The target was a Bacillota protein, the transcription regulator PadR N-terminal domain-containing protein.

Target sequence: MKEQITRRIFNGLIYVHILHHGNIGEFYGSWMIEELKEHGYNISPGTLYPLLKSMVEENLIEKEDRNVNGKIRKYYKTTQKGNKLLFELKNNLKELFNDIELQ

Starting nanobody, numbered sequentially along the chain: EVQLVESGGGLVQPGGSLTLSCAASGSTSRINNMAWYRQAPGKKRELVAGITANGDAFYMDSVKGRFTISRDNAKNSVYLQMNSLRAEDTAVYYCTAELLGRGRLSVEDYWGQGTLVTVSS

Structure prediction before any mutation:
């Protein structure tokens, strides 16, 4: 029960992490895997890359191929549509946090 | 570490216009996203508009087409041009700034004290 509930919440929060880091700058897939792991989100490449693909298809993030040290690497950043969603999600989380910590 | 001061609020007739300004001071080099919120009496605070560090703006449906958010990163300021004002826009308007932590690992929100906008016939 605890593990199932925690995993569902973490999976939903992964979208917020992706949008957030794409808002701050840009990222590539293996960087995001390590960043999520540092926050306790153990996500495989087999799960993350289809998620990134679907978010690109929904125009929440966009990708750009870039030459990095002689290799082509896919970089992602959050679109204007994605940033609107990010701001709305952050606002919803702030409201939840306030409700849970009512005086 | 960051202080935000709003200005430009006041009394205006329906259909009128106001420009709100918000100036940031302090450790402003780490400011990322900025936004305007508002809170009407007896109501919940709501997001109005936001703008990214690179100038991408977005608006809630209730104000889209009437309000314009802009920012001047050199002045560490954000503005809200409010046109076609309605009685329902009456609220205290708050400026917010998102501060990035070291290494992109933490984000802290700062809020101004607010500026009152009253739209009254």
């Amino acid at each position: 029960m605890k593990e199932q509930i925690t995993r569902r919440i973490f999976n939903g929060l992964i979208y917020v992490h992706i949008l957030h880091h794409g808002n701050i700058g840009e990222f590539y897939g293996s960087w995001m895997i390590e960043e999520l792991k540092e926050h306790g989100y153990n996500i495989s490449p087999g799960t993350l890359y289809p998620l990134l693909k679907s978010m690109v298809e929904e125009n929440l993030i966009e990708k750009e191929d870039r030459n990095v040290n002689g290799k082509i690497r896919k970089y992602y950043k959050t679109t204007q549509k994605g940033n609107k969603l990010l701001f709305e999600l952050k606002n919803n989380l702030k409201e939840l946090f306030n409700d849970i910590e009512l005086q | 570490e960051v202080q935000l001061v709003e200005s430009g609020g006041g009394l205006v007739q329906p259909g009128g216009s106001l420009t709100l300004s918000c100036a940031a001071s302090g450790s402003t080099s780490r400011i990322n996203n900025m936004a305007w919120y508002r809170q009407a009496p007896g109501k919940k605070r709501e997001l109005v508009a936001g703008i990214t560090a690179n100038g991408d703006a977005f608006y809630m449906d209730s104000v889209k087409g009437r309000f314009t958010i802009s920012r001047d990163n050199a002045k560490n300021s954000v503005y809200l041009q409010m046109n076609s004002l309605r009685a329902e826009d009456t609220a205290v308007y708050y400026c917010t700034a998102e501060l990035l932590g070291r290494g992109r690992l933490s984000v802290e929100d700062y809020w101004g004290q607010g500026t009152l906008v009253t739209v009254s016939s």

All structures were computed rather than measured, as was every verdict on whether a swap strengthened, weakened or maintained binding.

The first design made the swap p.Tyr59Met in the nanobody's CDR2, where the tyrosine only grazed target Lys84. It ranked better and became the baseline. Met59 was just as peripheral, but elsewhere binder Lys44 gained a salt bridge to target Asp99, and binder Asp56 and Leu105 settled against target Gln80 and His39, respectively. The benefit may have come indirectly, from a small shift in how the nanobody sat.

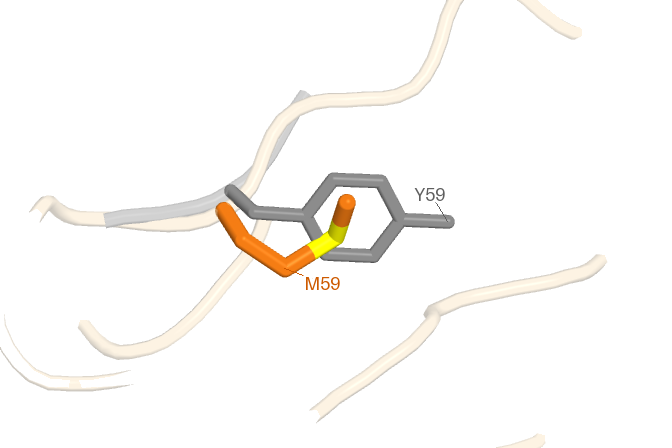
The p.Tyr59Met swap, old side chain gray and new orange, with no target residue (blue in close-ups) near enough to be drawn. Each close-up shows one of several predicted models, with close polar atoms joined by dashes; a bond that most other predictions lack is treated as absent in the text.

Next came p.Asn33Asp + p.Ala35Arg in CDR1. Asn33 had hydrogen-bonded to target Asn23 and rested on target Phe87, which Ala35 merely brushed. Computed binding went down. Asp33 formed a salt bridge with target Lys90, but the binder's hydrogen bonds from positions 32 and 33 to Asn23 vanished. Arg35 reached Phe87 while bringing its positive charge near target Lys90 and Lys94. Either the lost bonds or the repulsion could have been responsible.

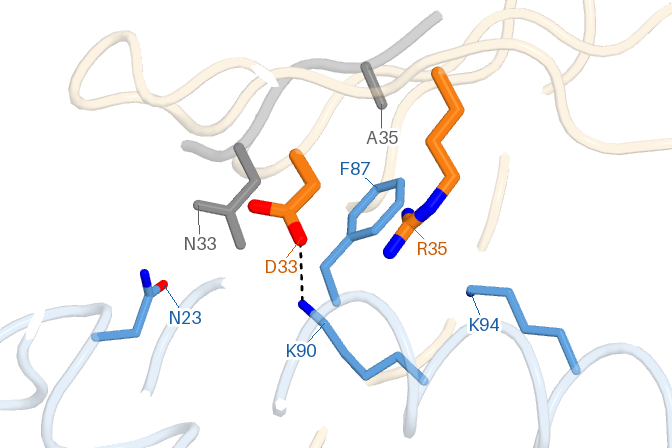
The p.Asn33Asp + p.Ala35Arg swaps with target Asn23, Phe87, Lys90 and Lys94.

The swap p.Ile51Leu altered a CDR2 residue that hardly met target Phe87. It was predicted to be harmless, with no real gain, and was not kept. Leucine stayed equally remote, so exchanging these similar hydrophobic side chains probably changed little for the target.

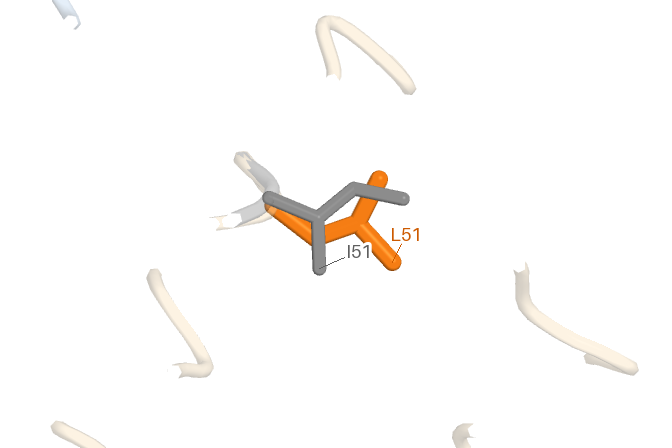
The p.Ile51Leu swap, with no target residue within drawing range.

In p.Asn33Gln + p.Asp56Ser, the asparagine contacting target Asn23 and Phe87 was lengthened, and the aspartate lying against target Gln80 was shortened. The calculation strongly disfavored the pair. It found no reliable placement for the nanobody, leaving no contacts to interpret, though glutamine's extra methylene might have carried the amide past its partner.

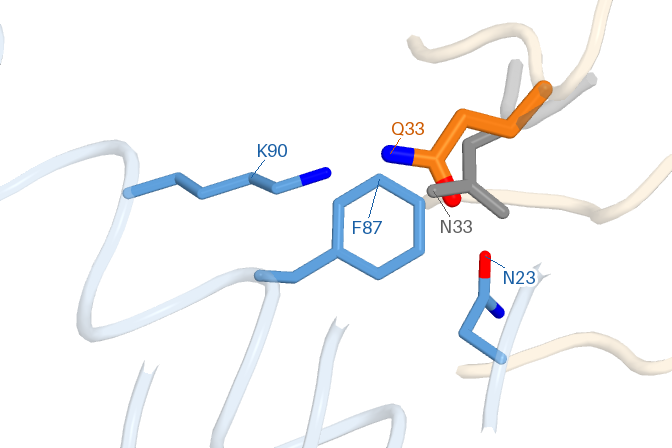
The p.Asn33Gln swap beside target Asn23, Phe87 and Lys90.

The design p.Asn32Glu + p.Arg104Met changed CDR1 and CDR3 together. Asn32 had hydrogen-bonded to target Asn23, while Arg104 lay against target Trp31 and bonded through its backbone to target His20. This design ranked worse. Glu32 leaned on target Ile24 instead of bonding to Asn23, Met104 only skimmed target Leu13 and His17, and the contacts gained with Met59 disappeared. The nanobody seemed to have shifted, although neither swap could be singled out.

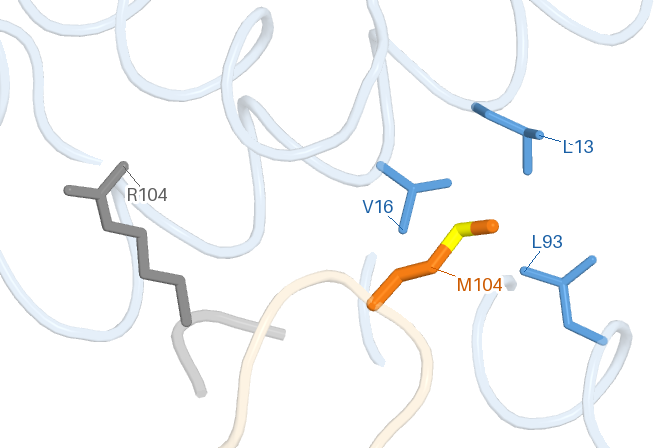
The p.Arg104Met swap with target Leu13, Val16 and Leu93, the old binder superimposed on the new pose.

With p.Met34Leu + p.Phe58Trp, the binder exchanged a methionine in marginal contact with target Phe87 and a phenylalanine packed against target Lys84 and Phe87. Computed binding fell steeply. Leu34 remained marginal, and Trp58 kept both partners while adding target Asn83, so the contacts did not explain the drop. Strain from the larger ring or altered packing within the nanobody were possibilities.

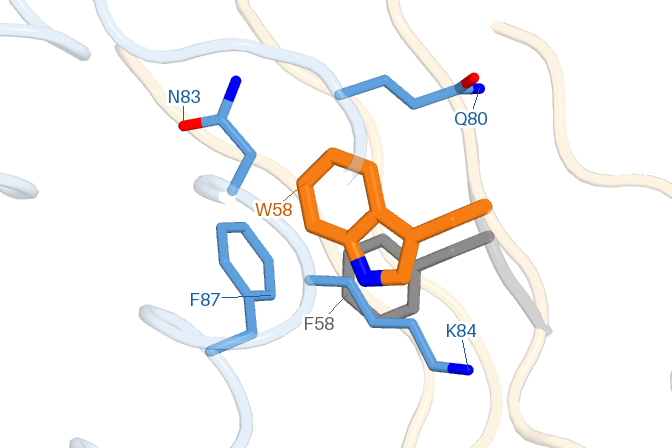
The p.Phe58Trp swap among target Gln80, Asn83, Lys84 and Phe87.

The pair p.Asn33Leu + p.Phe58Asp replaced binder residues that both rested on target Phe87 and also contacted target Asn23 and Lys84, respectively. It was predicted to be very harmful, and no trustworthy model of the complex emerged. Leucine's side chain cannot hydrogen-bond, and a carboxylate is a poor substitute for a ring beside phenylalanine, so both swaps plausibly contributed.

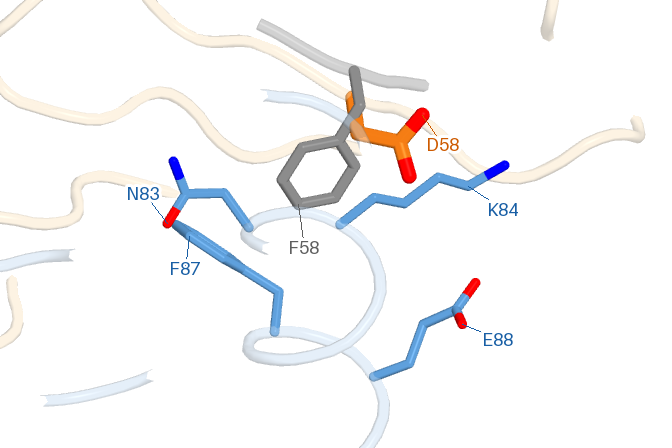
The p.Phe58Asp swap, overlaid on the earlier pose, with target Asn83, Lys84, Phe87 and Glu88.

On its own, p.Asn33Thr changed the same CDR1 partner of target Asn23 and Phe87. The design ranked far worse. Thr33 still touched Phe87 but made no hydrogen bond to Asn23, and binder Thr52 came away from target Asn83. This isolated swap suggested that packing was not enough here, and that the reach and geometry of the asparagine amide mattered.

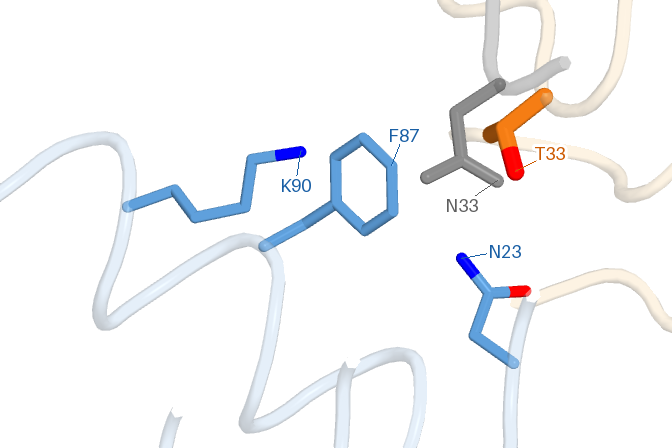
The p.Asn33Thr swap near target Asn23, Phe87 and Lys90.

Then came p.Thr52His + p.Leu105Gly. Thr52 in CDR2 had sat against target Asn83, and Leu105 in CDR3 against target His17, His21 and His39. The calculation favored this design, which became the baseline. His52 hydrogen-bonded to the backbone of target Asn23, and the backbone of Gly105 to target His20. Binder Asn33 and Tyr37 also gained hydrogen bonds, to target Asn83 and Asn91 respectively, while the salt bridge to target Asp99 was lost. The richer polar network probably outweighed the lost contacts, but the credit could not be divided between the swaps.

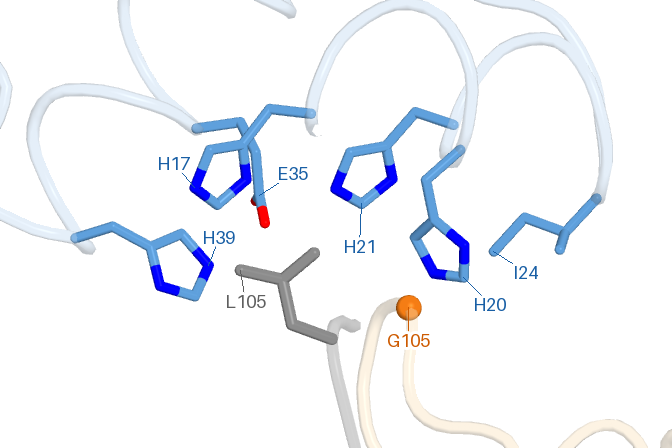
The p.Leu105Gly swap with target His17, His20, His21, Ile24, Glu35 and His39.

On that baseline, p.Asp56Ser + p.Leu100Tyr replaced side chains resting on target Gln80 and Ile24, respectively. The pair was predicted to destabilize the complex. Ser56 scarcely reached Gln80, Tyr100 stayed on Ile24, and binder Tyr37 lost its hydrogen bond to target Asn91. Serine may have been too short, or tyrosine a poorer fit than leucine against the aliphatic Ile24.

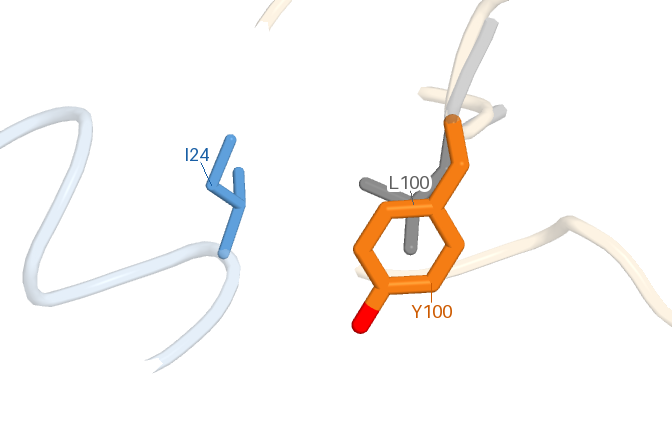
The p.Leu100Tyr swap next to target Ile24.

The design p.Phe58Arg + p.Gly105Asp put charges in place of the ring on target Lys84 and Phe87 and the glycine bonded to target His20. Computed binding dropped sharply, and the nanobody's position became uncertain. Arginine would have traded aromatic packing for a positive charge near Lys84, and aspartate might have constrained the CDR3 backbone.

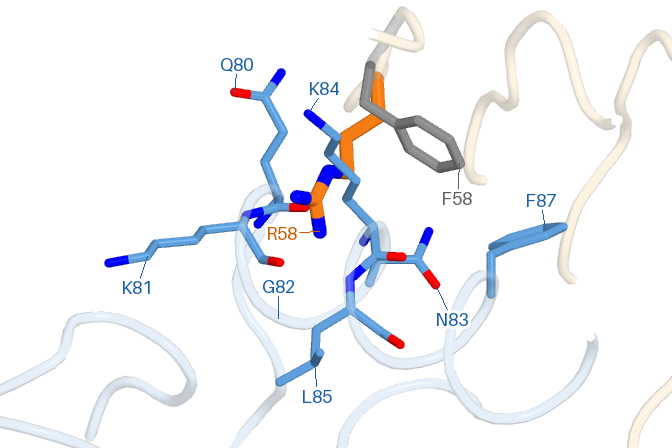
The p.Phe58Arg swap, overlaid on the earlier pose, with target residues including Gln80, Asn83, Lys84 and Phe87.

In CDR1, p.Asn32Thr + p.Ala35Val changed a hydrogen-bonding partner of target Asn23 and an alanine that by now sat against target Phe87. This ranked far below the baseline and gave no dependable binding geometry. Threonine may have fallen short of Asn23, or the branched valine may have crowded Phe87.

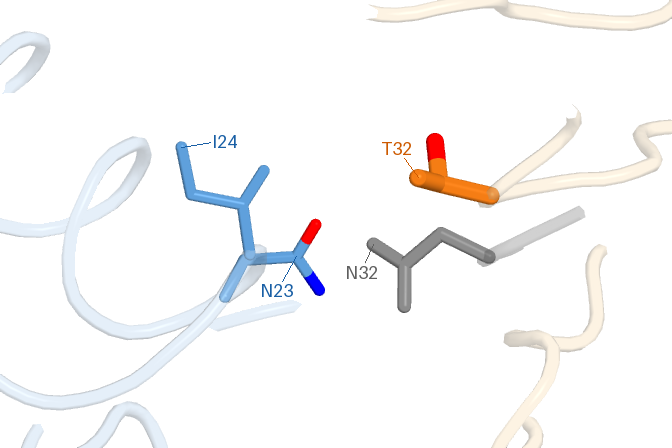
The p.Asn32Thr swap beside target Asn23 and Ile24.

In CDR3, p.Glu98Asn + p.Gly105Ala involved the glutamate salt-bridged to target Lys90 and the glycine whose backbone bonded to target His20. The result was heavily disfavored by the calculation, which could not place the binder with confidence. A neutral, shorter asparagine could not have kept the salt bridge, but the alanine might also have been costly.

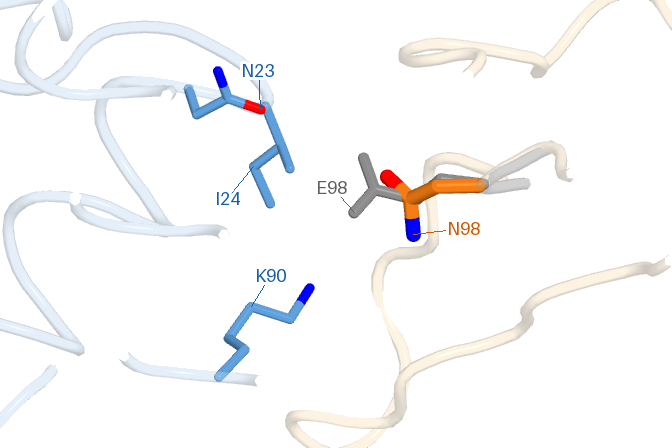
The p.Glu98Asn swap, overlaid on the earlier pose, with target Asn23, Ile24 and Lys90.

The design p.Ala57Leu + p.Gly105Ala enlarged residues that bonded through their backbones to target Gln80 and His20, respectively. It was predicted to destabilize the complex greatly. Ala105 kept its bond, whereas Leu57 was left barely in reach of Gln80. Binder Tyr37 also lost its hydrogen bond to target Asn91, and binder Arg104 a salt bridge to target Glu38. The local damage pointed toward position 57, without clearing the alanine.

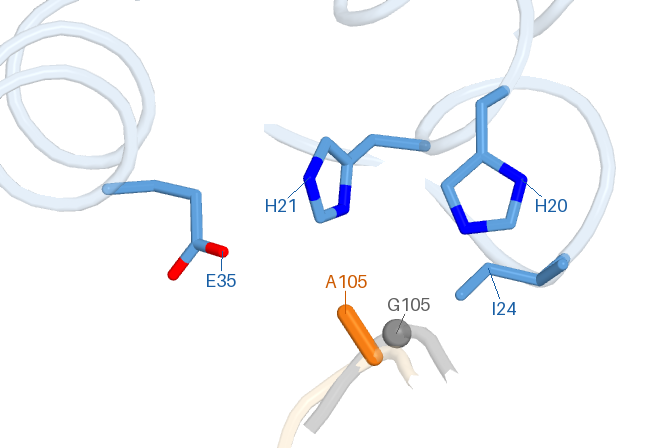
The p.Gly105Ala swap with target His20, His21, Ile24 and Glu35.

Adjacent CDR3 residues changed in p.Gly103Arg + p.Arg104Lys. Gly103 had no persistent contact, while Arg104 lay against target Trp31 and Glu35 and formed salt bridges with target Glu35 and Glu38. Computed binding went up, and both swaps joined the baseline. Arg103 found no stable partner, and Lys104 only grazed Trp31, so the contacts offered no explanation. The old salt bridges were apparently dispensable in this setting.

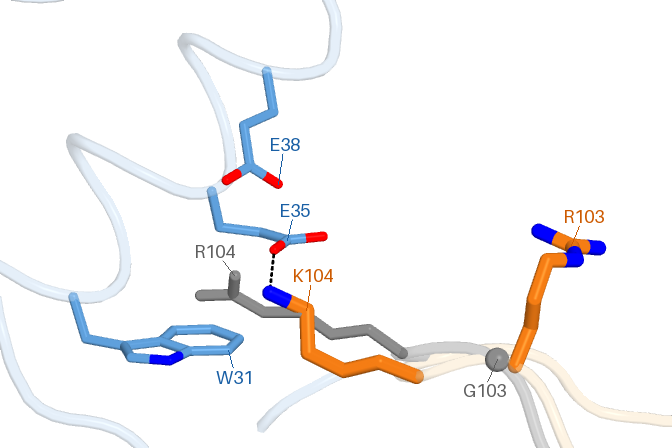
The p.Gly103Arg + p.Arg104Lys swaps with target Trp31, Glu35 and Glu38.

The pair p.Ala57Val + p.Leu100Asp altered the alanine whose backbone bonded to target Gln80 and the leucine covering target Ile24. It ranked much worse, with no convincing arrangement of the complex. Valine's branching could have disturbed the backbone bond, and a charge against Ile24 would probably have been costly to desolvate.

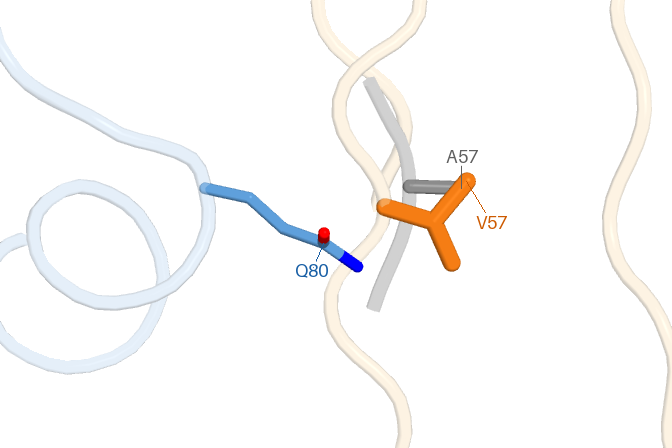
The p.Ala57Val swap, overlaid on the earlier pose, with target Gln80.

With p.Asn33Gly + p.Gly105Lys, the binder gave up the side chain contacting target Asn23, Asn83 and Phe87, and added one where its backbone bonded to target His20. The combination was predicted to be severely harmful and yielded no well-defined pose. That fitted the earlier sensitivity of Asn33, although a lysine at position 105 may have added to the loss.

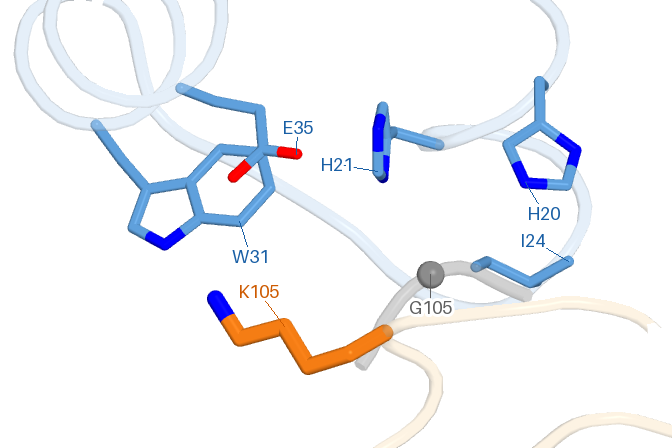
The p.Gly105Lys swap among target His20, His21, Ile24, Trp31 and Glu35.

The best design overall carried p.Thr52His + p.Tyr59Met + p.Gly103Arg + p.Arg104Lys + p.Leu105Gly. It ranked far better than the starting nanobody, and its interface was predicted with confidence.

Final sequence: EVQLVESGGGLVQPGGSLTLSCAASGSTSRINNMAWYRQAPGKKRELVAGIHANGDAFMMDSVKGRFTISRDNAKNSVYLQMNSLRAEDTAVYYCTAELLGRRKGSVEDYWGQGTLVTVSS

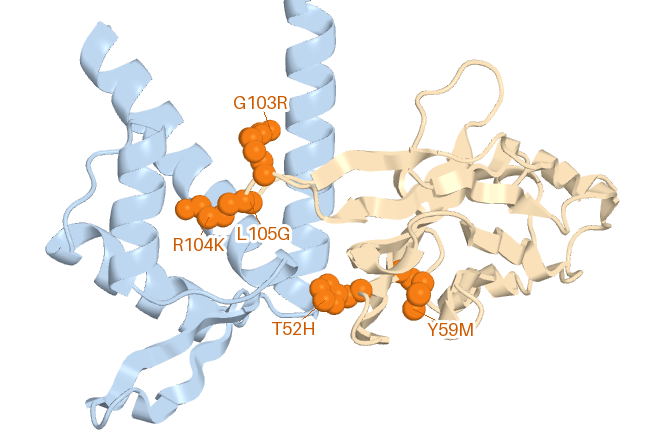
The whole final complex, target pale blue and binder pale orange, with side chains that differ from the start as orange spheres.

The predictions favored a binder that surrounded target Phe87 with close packing and made well-placed hydrogen bonds along the target's helices. Binder Asn33, Ala35, Leu47 and Phe58 supplied that packing, and Leu100 gave target Ile24 an aliphatic partner. Binder Asn32, Asn33 and His52 converged on target Asn23, with the clearest evidence for asparagine at position 33. Small residues, Ala57 and Gly105, appeared to suit the places where the binder's backbone bonded to target Gln80 and His20. Around this core, binder Asp61, Glu98 and Asp109 offered acidic partners to target Lys84, Lys90 and Lys94, while framework Lys44 paired with target Glu95 and framework Tyr37 bonded to target Asn91.

The calculation disfavored designs that replaced either CDR1 asparagine, enlarged binder positions 35, 57 or 105, put charge or extra bulk at 58 or 100, or removed the acid at 98. Most of those warnings came from paired swaps, so they were less certain for any one position. The room for change lay mainly at binder positions 51, 59 and 103, which had little contact with the target, and at 104 when it stayed positively charged.